# Mutations in a minibinder against a Bacilli major capsid protein

The starting design is a 63-residue, three-helix minibinder that sits against the major capsid protein from Bacilli.

Target sequence: MKLKQSAIMNRLRGGFSSPQNAAGPNVNINEPQTMLRPHSKRMPVTTFMRDTFFPGFDTFPTKHVLMDFYKNKQRAAPFVAEGARSVNVRRDGFKTQIYTAPFIDINKPYDVDLLQGRLPGENPFNSGVTPEERALVHMQNDYNELDDQITRREEVMVSDLLQSGTVTVTGYIDDTATQVRTDTIDYGFDNLIDLTGSGKWNQATSKKYDDLDEAVSLVRKAGYNPEIAILGQAATRQLLADERFTKQYMDLRFAQFGAINPQLNLQNGNGYAYIGRLTELGIDLYQYIAWYWDDTDEELKPYISPEKVIVGARNIGEMVYGAITQIPEGSDNFVTIEATRVPKVTVNRENDTKKLLLKSRPLPKPFDVDSWAVINT

Starting design: SSDEEDARQERYARVVLRARKRAYSPDAKPEDEDAFFQAFFDFFANFPGVSIEQLIRLMKRLS

Binder helix 2 makes most of the contacts. Its phenylalanines cover a target helix bearing Leu136, Met139, Gln140 and Tyr143, its Gln38 hydrogen-bonds to a target strand, and its Asp34 pairs with target Arg349 and Lys354. Binder helices 1 and 3 also reach that target helix. Every structure and binding change described here is a computational prediction, not an experimental observation.

## Trial 1: E33W

Binder Glu33, in helix 2, only grazes target Lys354. What happens with a bulky tryptophan there?

Result: Predicted binding is about the same, and the starting design remains the running best. In a shifted pose, Trp33 rests on target Leu115 and Gln116, but the added contact brings no clear benefit.

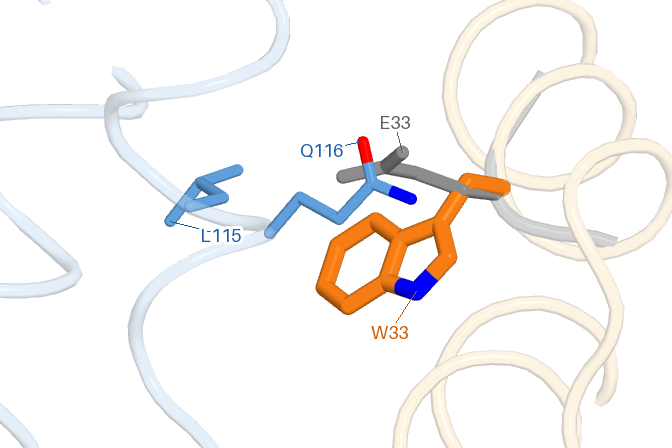
E33W, with the old binder laid onto the new pose, the old side chain gray, the new one orange, and target Leu115 and Gln116 blue. These views use one predicted model apiece and draw its polar contacts as dashes; the text follows the consensus of the predictions, so the two can differ.

## Trial 2: E33R

Does it matter if the same binder glutamate, at the fringe of target Lys354, becomes a positively charged arginine?

Result: Computed binding holds level, so the mutation is not kept. The binder shifts, and Arg33 just brushes target Leu115. Charge here seems to matter little in the starting design.

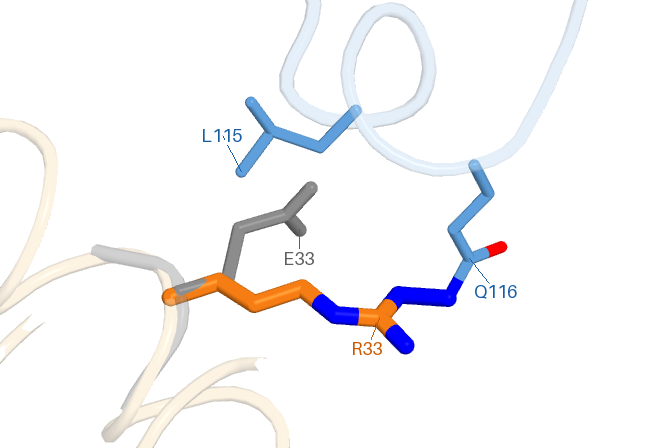
E33R with target Leu115 and Gln116, the old binder laid onto the new pose.

## Trial 3: D27T

Asp27 lies in a binder loop and has no lasting contact with the target. How does threonine fare in its place?

Result: Predicted affinity is essentially unchanged, and Asp27 stays. The pose moves, but Thr27 finds no steady partner either, which probably explains the tie.

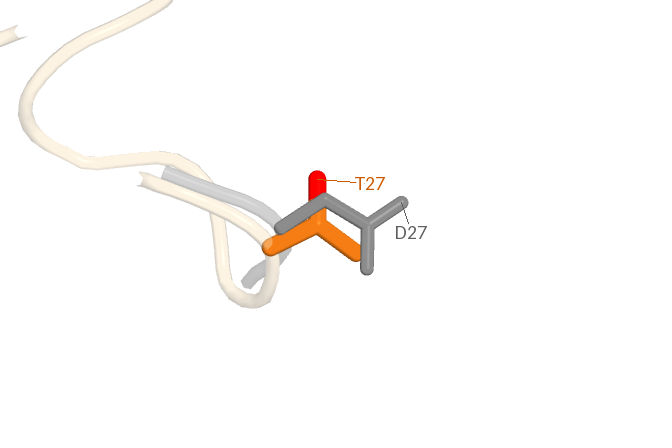
D27T, with the old binder laid onto the new pose.

## Trial 4: Y24S

Binder Tyr24, in helix 1, lies against target Glu132 and hydrogen-bonds to it. What follows from a change to the much smaller serine?

Result: Predicted affinity rises, and Y24S joins the running best. Ser24 has no stable target contact, but the binder resettles. Its Arg8 now meets target Ile8, while its Ala45 touches target Arg341 and forms a backbone hydrogen bond to target Gln5. The tyrosine may have held the binder in a less favorable position.

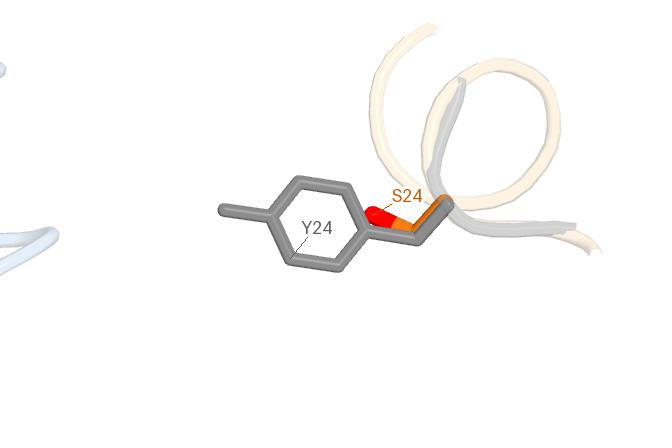
Y24S, with the old binder laid onto the new pose.

## Trial 5: Q38M

In helix 2, binder Gln38 hydrogen-bonds to the backbone of target Pro343 and Val345 and leans on that valine. What does methionine, similar in size but nonpolar, do here?

Result: Computed binding goes down sharply, and Gln38 is retained. The variant cannot be placed on the target with confidence. Methionine lacks glutamine's amide, so lost hydrogen bonding to the strand is the likely cause.

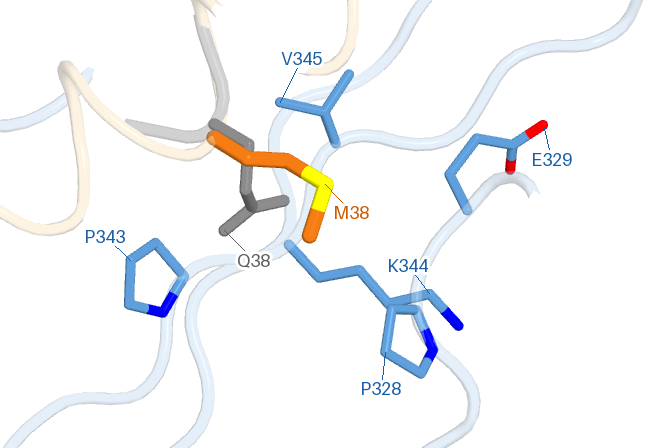
Q38M laid onto the earlier design's pose, near target Pro343, Lys344 and Val345.

## Trial 6: E33N

In the running best, binder Glu33 forms a salt bridge with target Lys354. How does neutral asparagine compare?

Result: The two are about equal by the score, and Glu33 stays. With the pose shifted, Asn33 contacts target Asp113 and hydrogen-bonds to the backbone of target Leu114, perhaps making up for the salt bridge.

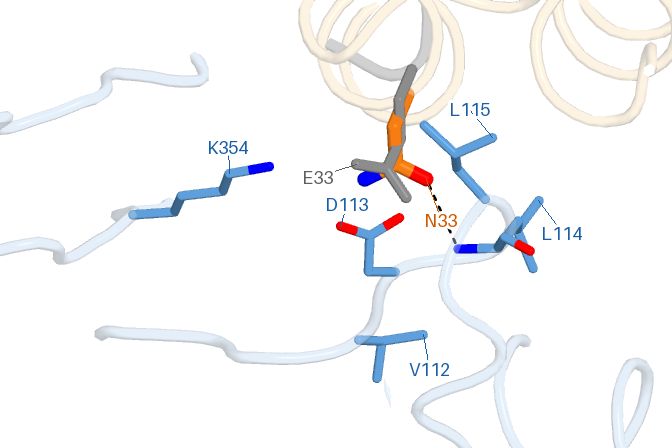
E33N beside target Asp113, Leu114 and Lys354.

## Trial 7: D42E

Binder Asp42, in helix 2, scarcely reaches target Pro343. What is the effect of glutamate, one carbon longer with the same charge?

Result: Predicted binding is unchanged, and the mutation is set aside. Glu42 does settle against target Pro343, but a flexible, charged side chain probably gains little from touching a proline.

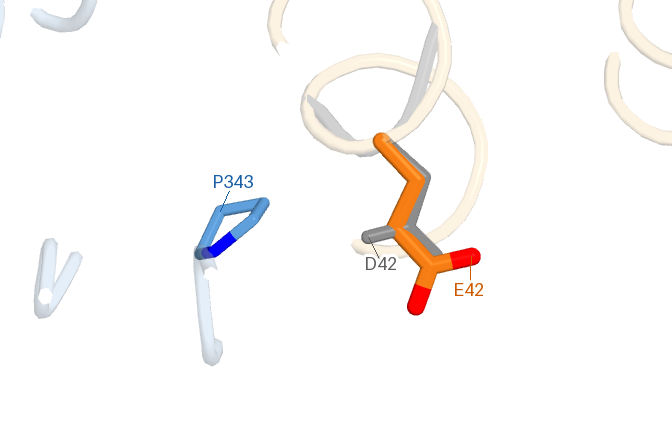
D42E next to target Pro343.

## Trial 8: I52Y

Binder Ile52, in helix 3, nestles against target Leu136, Val137 and Gln140. What if it becomes tyrosine?

Result: Predicted affinity falls, so Ile52 remains. Tyr52 still touches target Leu136 and Val137 and makes a backbone hydrogen bond to target Gln140. However, the pose moves: binder Ile56 and Lys60 lose hold of target Glu133, and binder Arg8 leaves target Ile8. The larger ring may push helix 3 out of place.

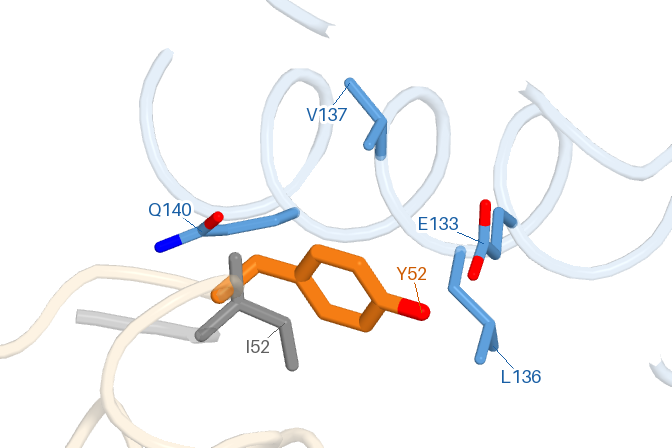
I52Y among target Glu133, Leu136, Val137 and Gln140.

## Trial 9: R8F

Binder Arg8, in helix 1, rests on target Ile8. How does a hydrophobic phenylalanine do there?

Result: Computed binding stays about level, and the running best stands. Phe8 contacts target Leu3, Ile8 and Met9, and the backbone of binder Val50 hydrogen-bonds to target Gln140. The salt bridge from binder Lys60 to target Glu133 is lost, possibly offsetting those gains.

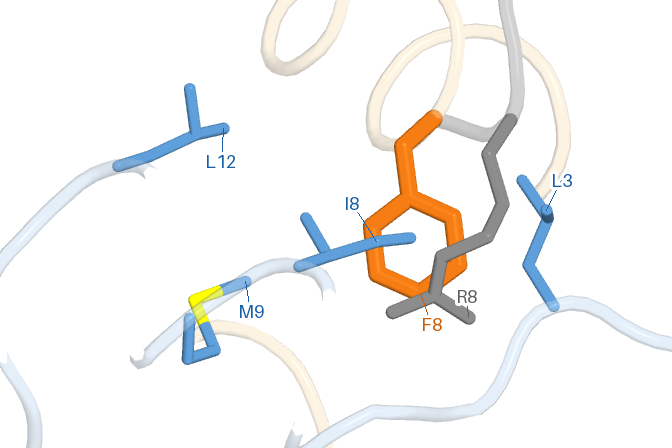
R8F with target Leu3, Ile8, Met9 and Leu12.

## Trial 10: R20L

Also in helix 1, binder Arg20 makes a salt bridge with target Glu132. What comes of swapping it for uncharged leucine?

Result: Predicted affinity is much the same, and Arg20 is kept. Leu20 only skims target Pro124, and the shifted binder loses contacts with target Gln5, Ile8 and Val137. The contacts do not explain why this costs so little.

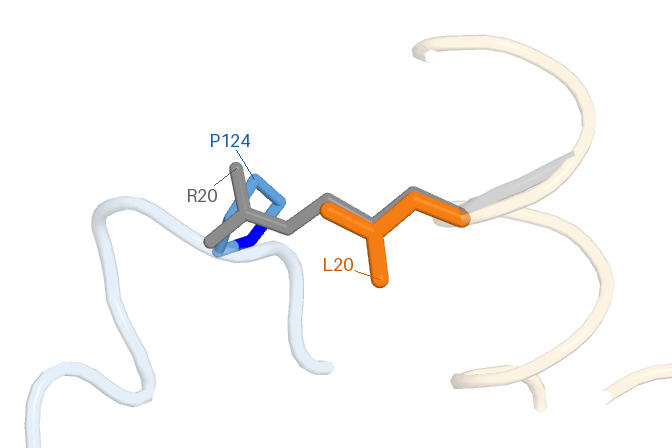
R20L with target Pro124, the old binder laid onto the new pose.

## Trial 11: E5D

Binder Glu5, early in helix 1, lies against target Leu12. Does shortening it to aspartate make a difference?

Result: The variant is comparable by the score and is not carried forward. Asp5 has no steady target contact, and the shifted binder gives up contacts with target Gln5 and Ile8. These interactions appear to contribute little.

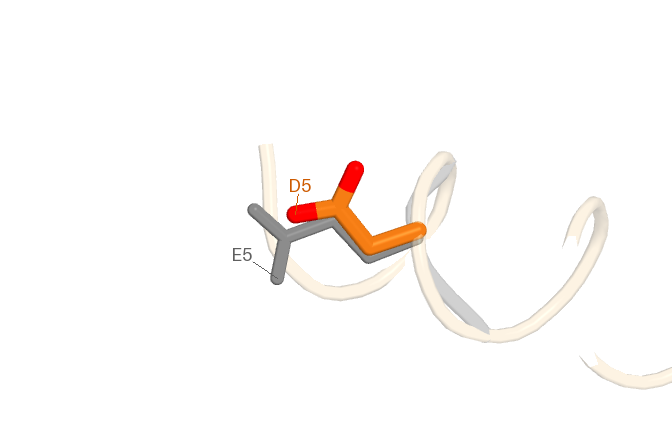
E5D, with the old binder laid onto the new pose.

## Trial 12: F41M

Binder Phe41, in helix 2, sits among target Met139, Tyr143, Pro343, Val345 and Leu356. How does flexible methionine compare with the ring?

Result: Predicted binding is reduced, and Phe41 stays. Met41 keeps those partners except Val345. As the pose shifts, binder Phe36 and Phe37 gain contacts, while binder Arg8 and Ala45 lose some. A broad, rigid ring probably fills this hydrophobic pocket more fully.

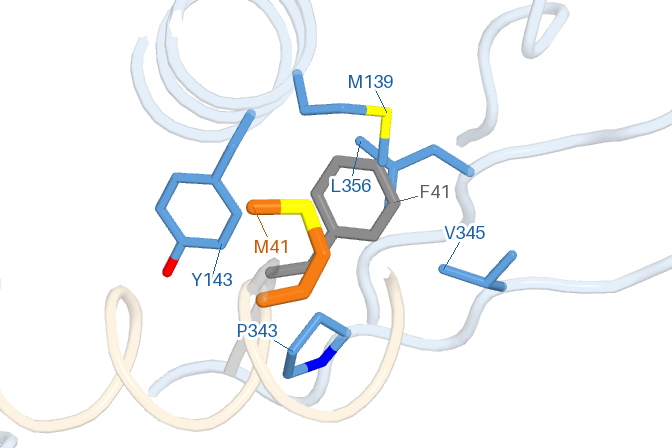
F41M amid target Met139, Tyr143, Pro343, Val345 and Leu356.

## Trial 13: E33W

With Y24S in place, binder Glu33 is paired with target Lys354. What does tryptophan do in this setting?

Result: Computed binding goes down, and the mutation is dropped. Trp33 lies on target Leu115, the salt bridge is gone, and the binder moves, trading several other contacts. Asparagine gives up the same bridge without penalty, so the cause may be tryptophan's bulk or its lack of a replacement hydrogen bond. In the starting design, where E33W is neutral, this position has no bridge to lose.

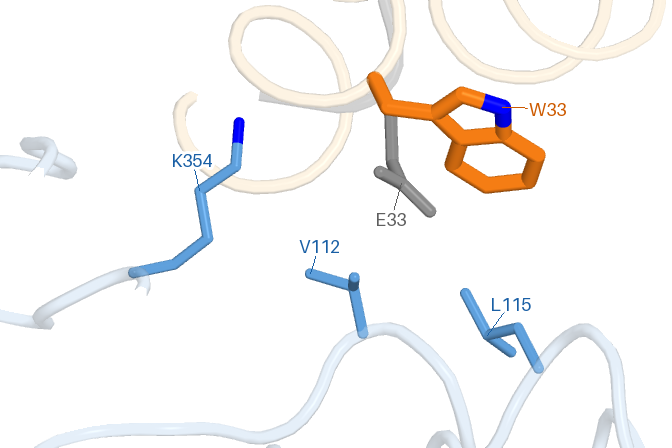
E33W near target Val112, Leu115 and Lys354.

## Trial 14: F37H

Binder Phe37, in helix 2, contacts target Tyr110, Leu114 and Met139. What happens with histidine, a smaller and polar ring?

Result: Predicted binding is improved, and F37H is carried forward alongside Y24S. His37 no longer reaches target Leu114, but it stays against target Tyr110 and Met139 and adds a hydrogen bond to the tyrosine. That bond, unavailable to a phenylalanine ring, is the likely source of the gain.

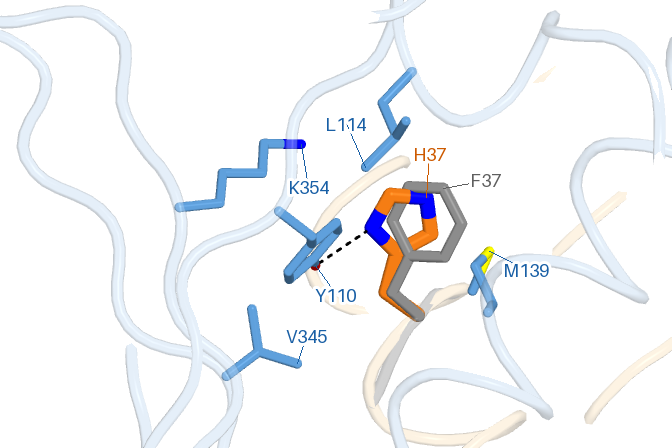
F37H with target Tyr110, Leu114 and Met139.

## Trial 15: Q38L

Binder Gln38 hydrogen-bonds to the target backbone at Pro343 and Val345. How does branched, hydrophobic leucine fare instead?

Result: Predicted affinity falls steeply, leaving the running best as it is. No reliable pose emerges. As with methionine, a nonpolar side chain probably leaves the strand's backbone groups without a partner.

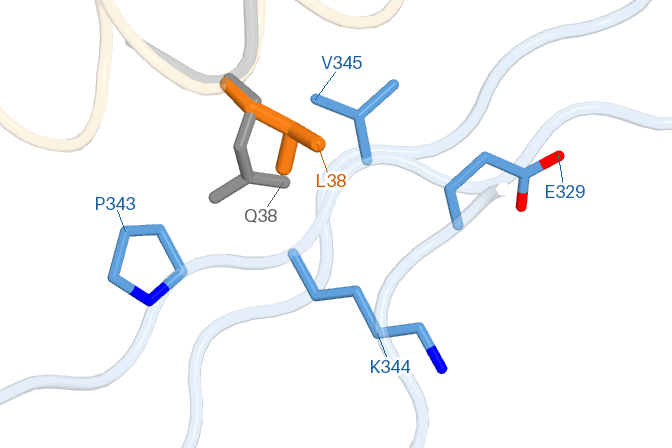
Q38L laid onto the earlier design's pose, near target Glu329, Pro343, Lys344 and Val345.

## Trial 16: F41Y

Binder Phe41 occupies the pocket of target Met139, Tyr143, Pro343, Val345 and Leu356. What does tyrosine's added hydroxyl change?

Result: Computed binding is about the same, and Phe41 is retained. Tyr41 touches the same target residues, which supports the idea that the aromatic ring is what matters.

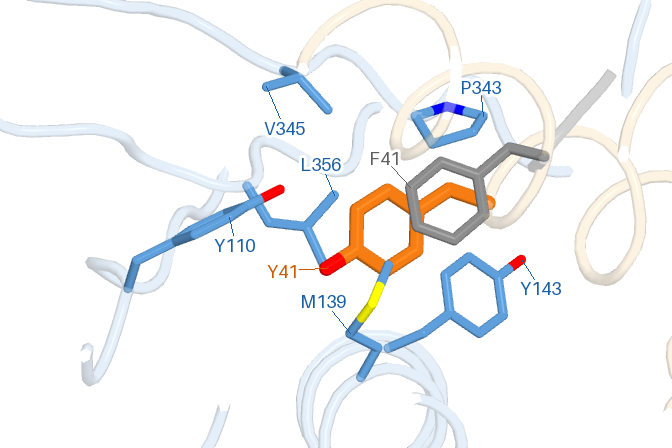
F41Y among target Tyr110, Met139, Tyr143, Pro343, Val345 and Leu356.

## Trial 17: F44I

Binder Phe44, in helix 2, lies across target Gln140 and Tyr143. What if the smaller, aliphatic isoleucine takes over?

Result: The variant is superior by the score and becomes the running best. Ile44 keeps both partners, while the pose shifts and binder Lys60 loses its salt bridge to target Glu133. A compact side chain may let the helices fit together better, though the contacts alone do not show why.

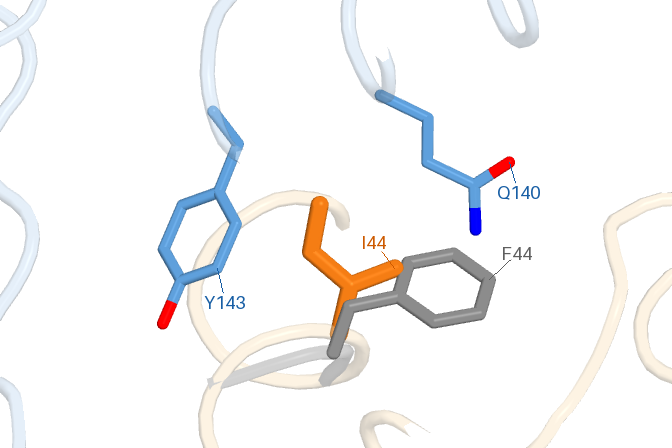
F44I with target Gln140 and Tyr143, the old binder laid onto the new pose.

## The design with Y24S, F37H and F44I

The best design overall carries these three mutations. Its predicted binding is far better than that of the starting design, and its interface is modelled with confidence.

Final sequence: SSDEEDARQERYARVVLRARKRASSPDAKPEDEDAFHQAFFDFIANFPGVSIEQLIRLMKRLS

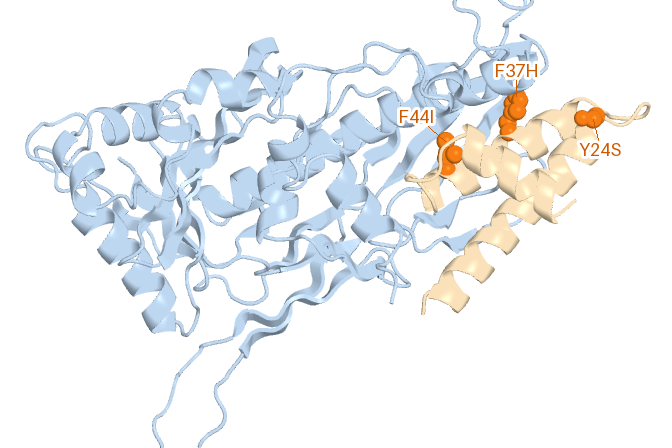
The final complex, with the target pale blue, the binder pale orange, and the Y24S, F37H and F44I side chains as orange spheres.

## What does this target want from a binder?

The predictions favor an interface carried by binder helix 2. Position 38 calls for glutamine, whose amide bonds to the target backbone at Pro343 and Val345. Position 41 suits phenylalanine or tyrosine, filling the pocket between the target's helix and strands. Histidine is preferred over phenylalanine at 37, beside target Tyr110, and isoleucine over phenylalanine at 44, against target Gln140 and Tyr143.

Around this core, the predictions favor isoleucine at binder position 52 and a small serine at 24. Binder Asp34, Phe40, Ala45 and Ile56 also contact the target in both the starting and final designs, but their importance is untested. The mutations tried at binder positions 5, 8, 20, 27 and 42 make little predicted difference, even where they add contacts.

The predictions argue most strongly against a nonpolar side chain at binder position 38. They also disfavor methionine at 41, tyrosine at 52, and tryptophan at 33 once binder Glu33 pairs with target Lys354.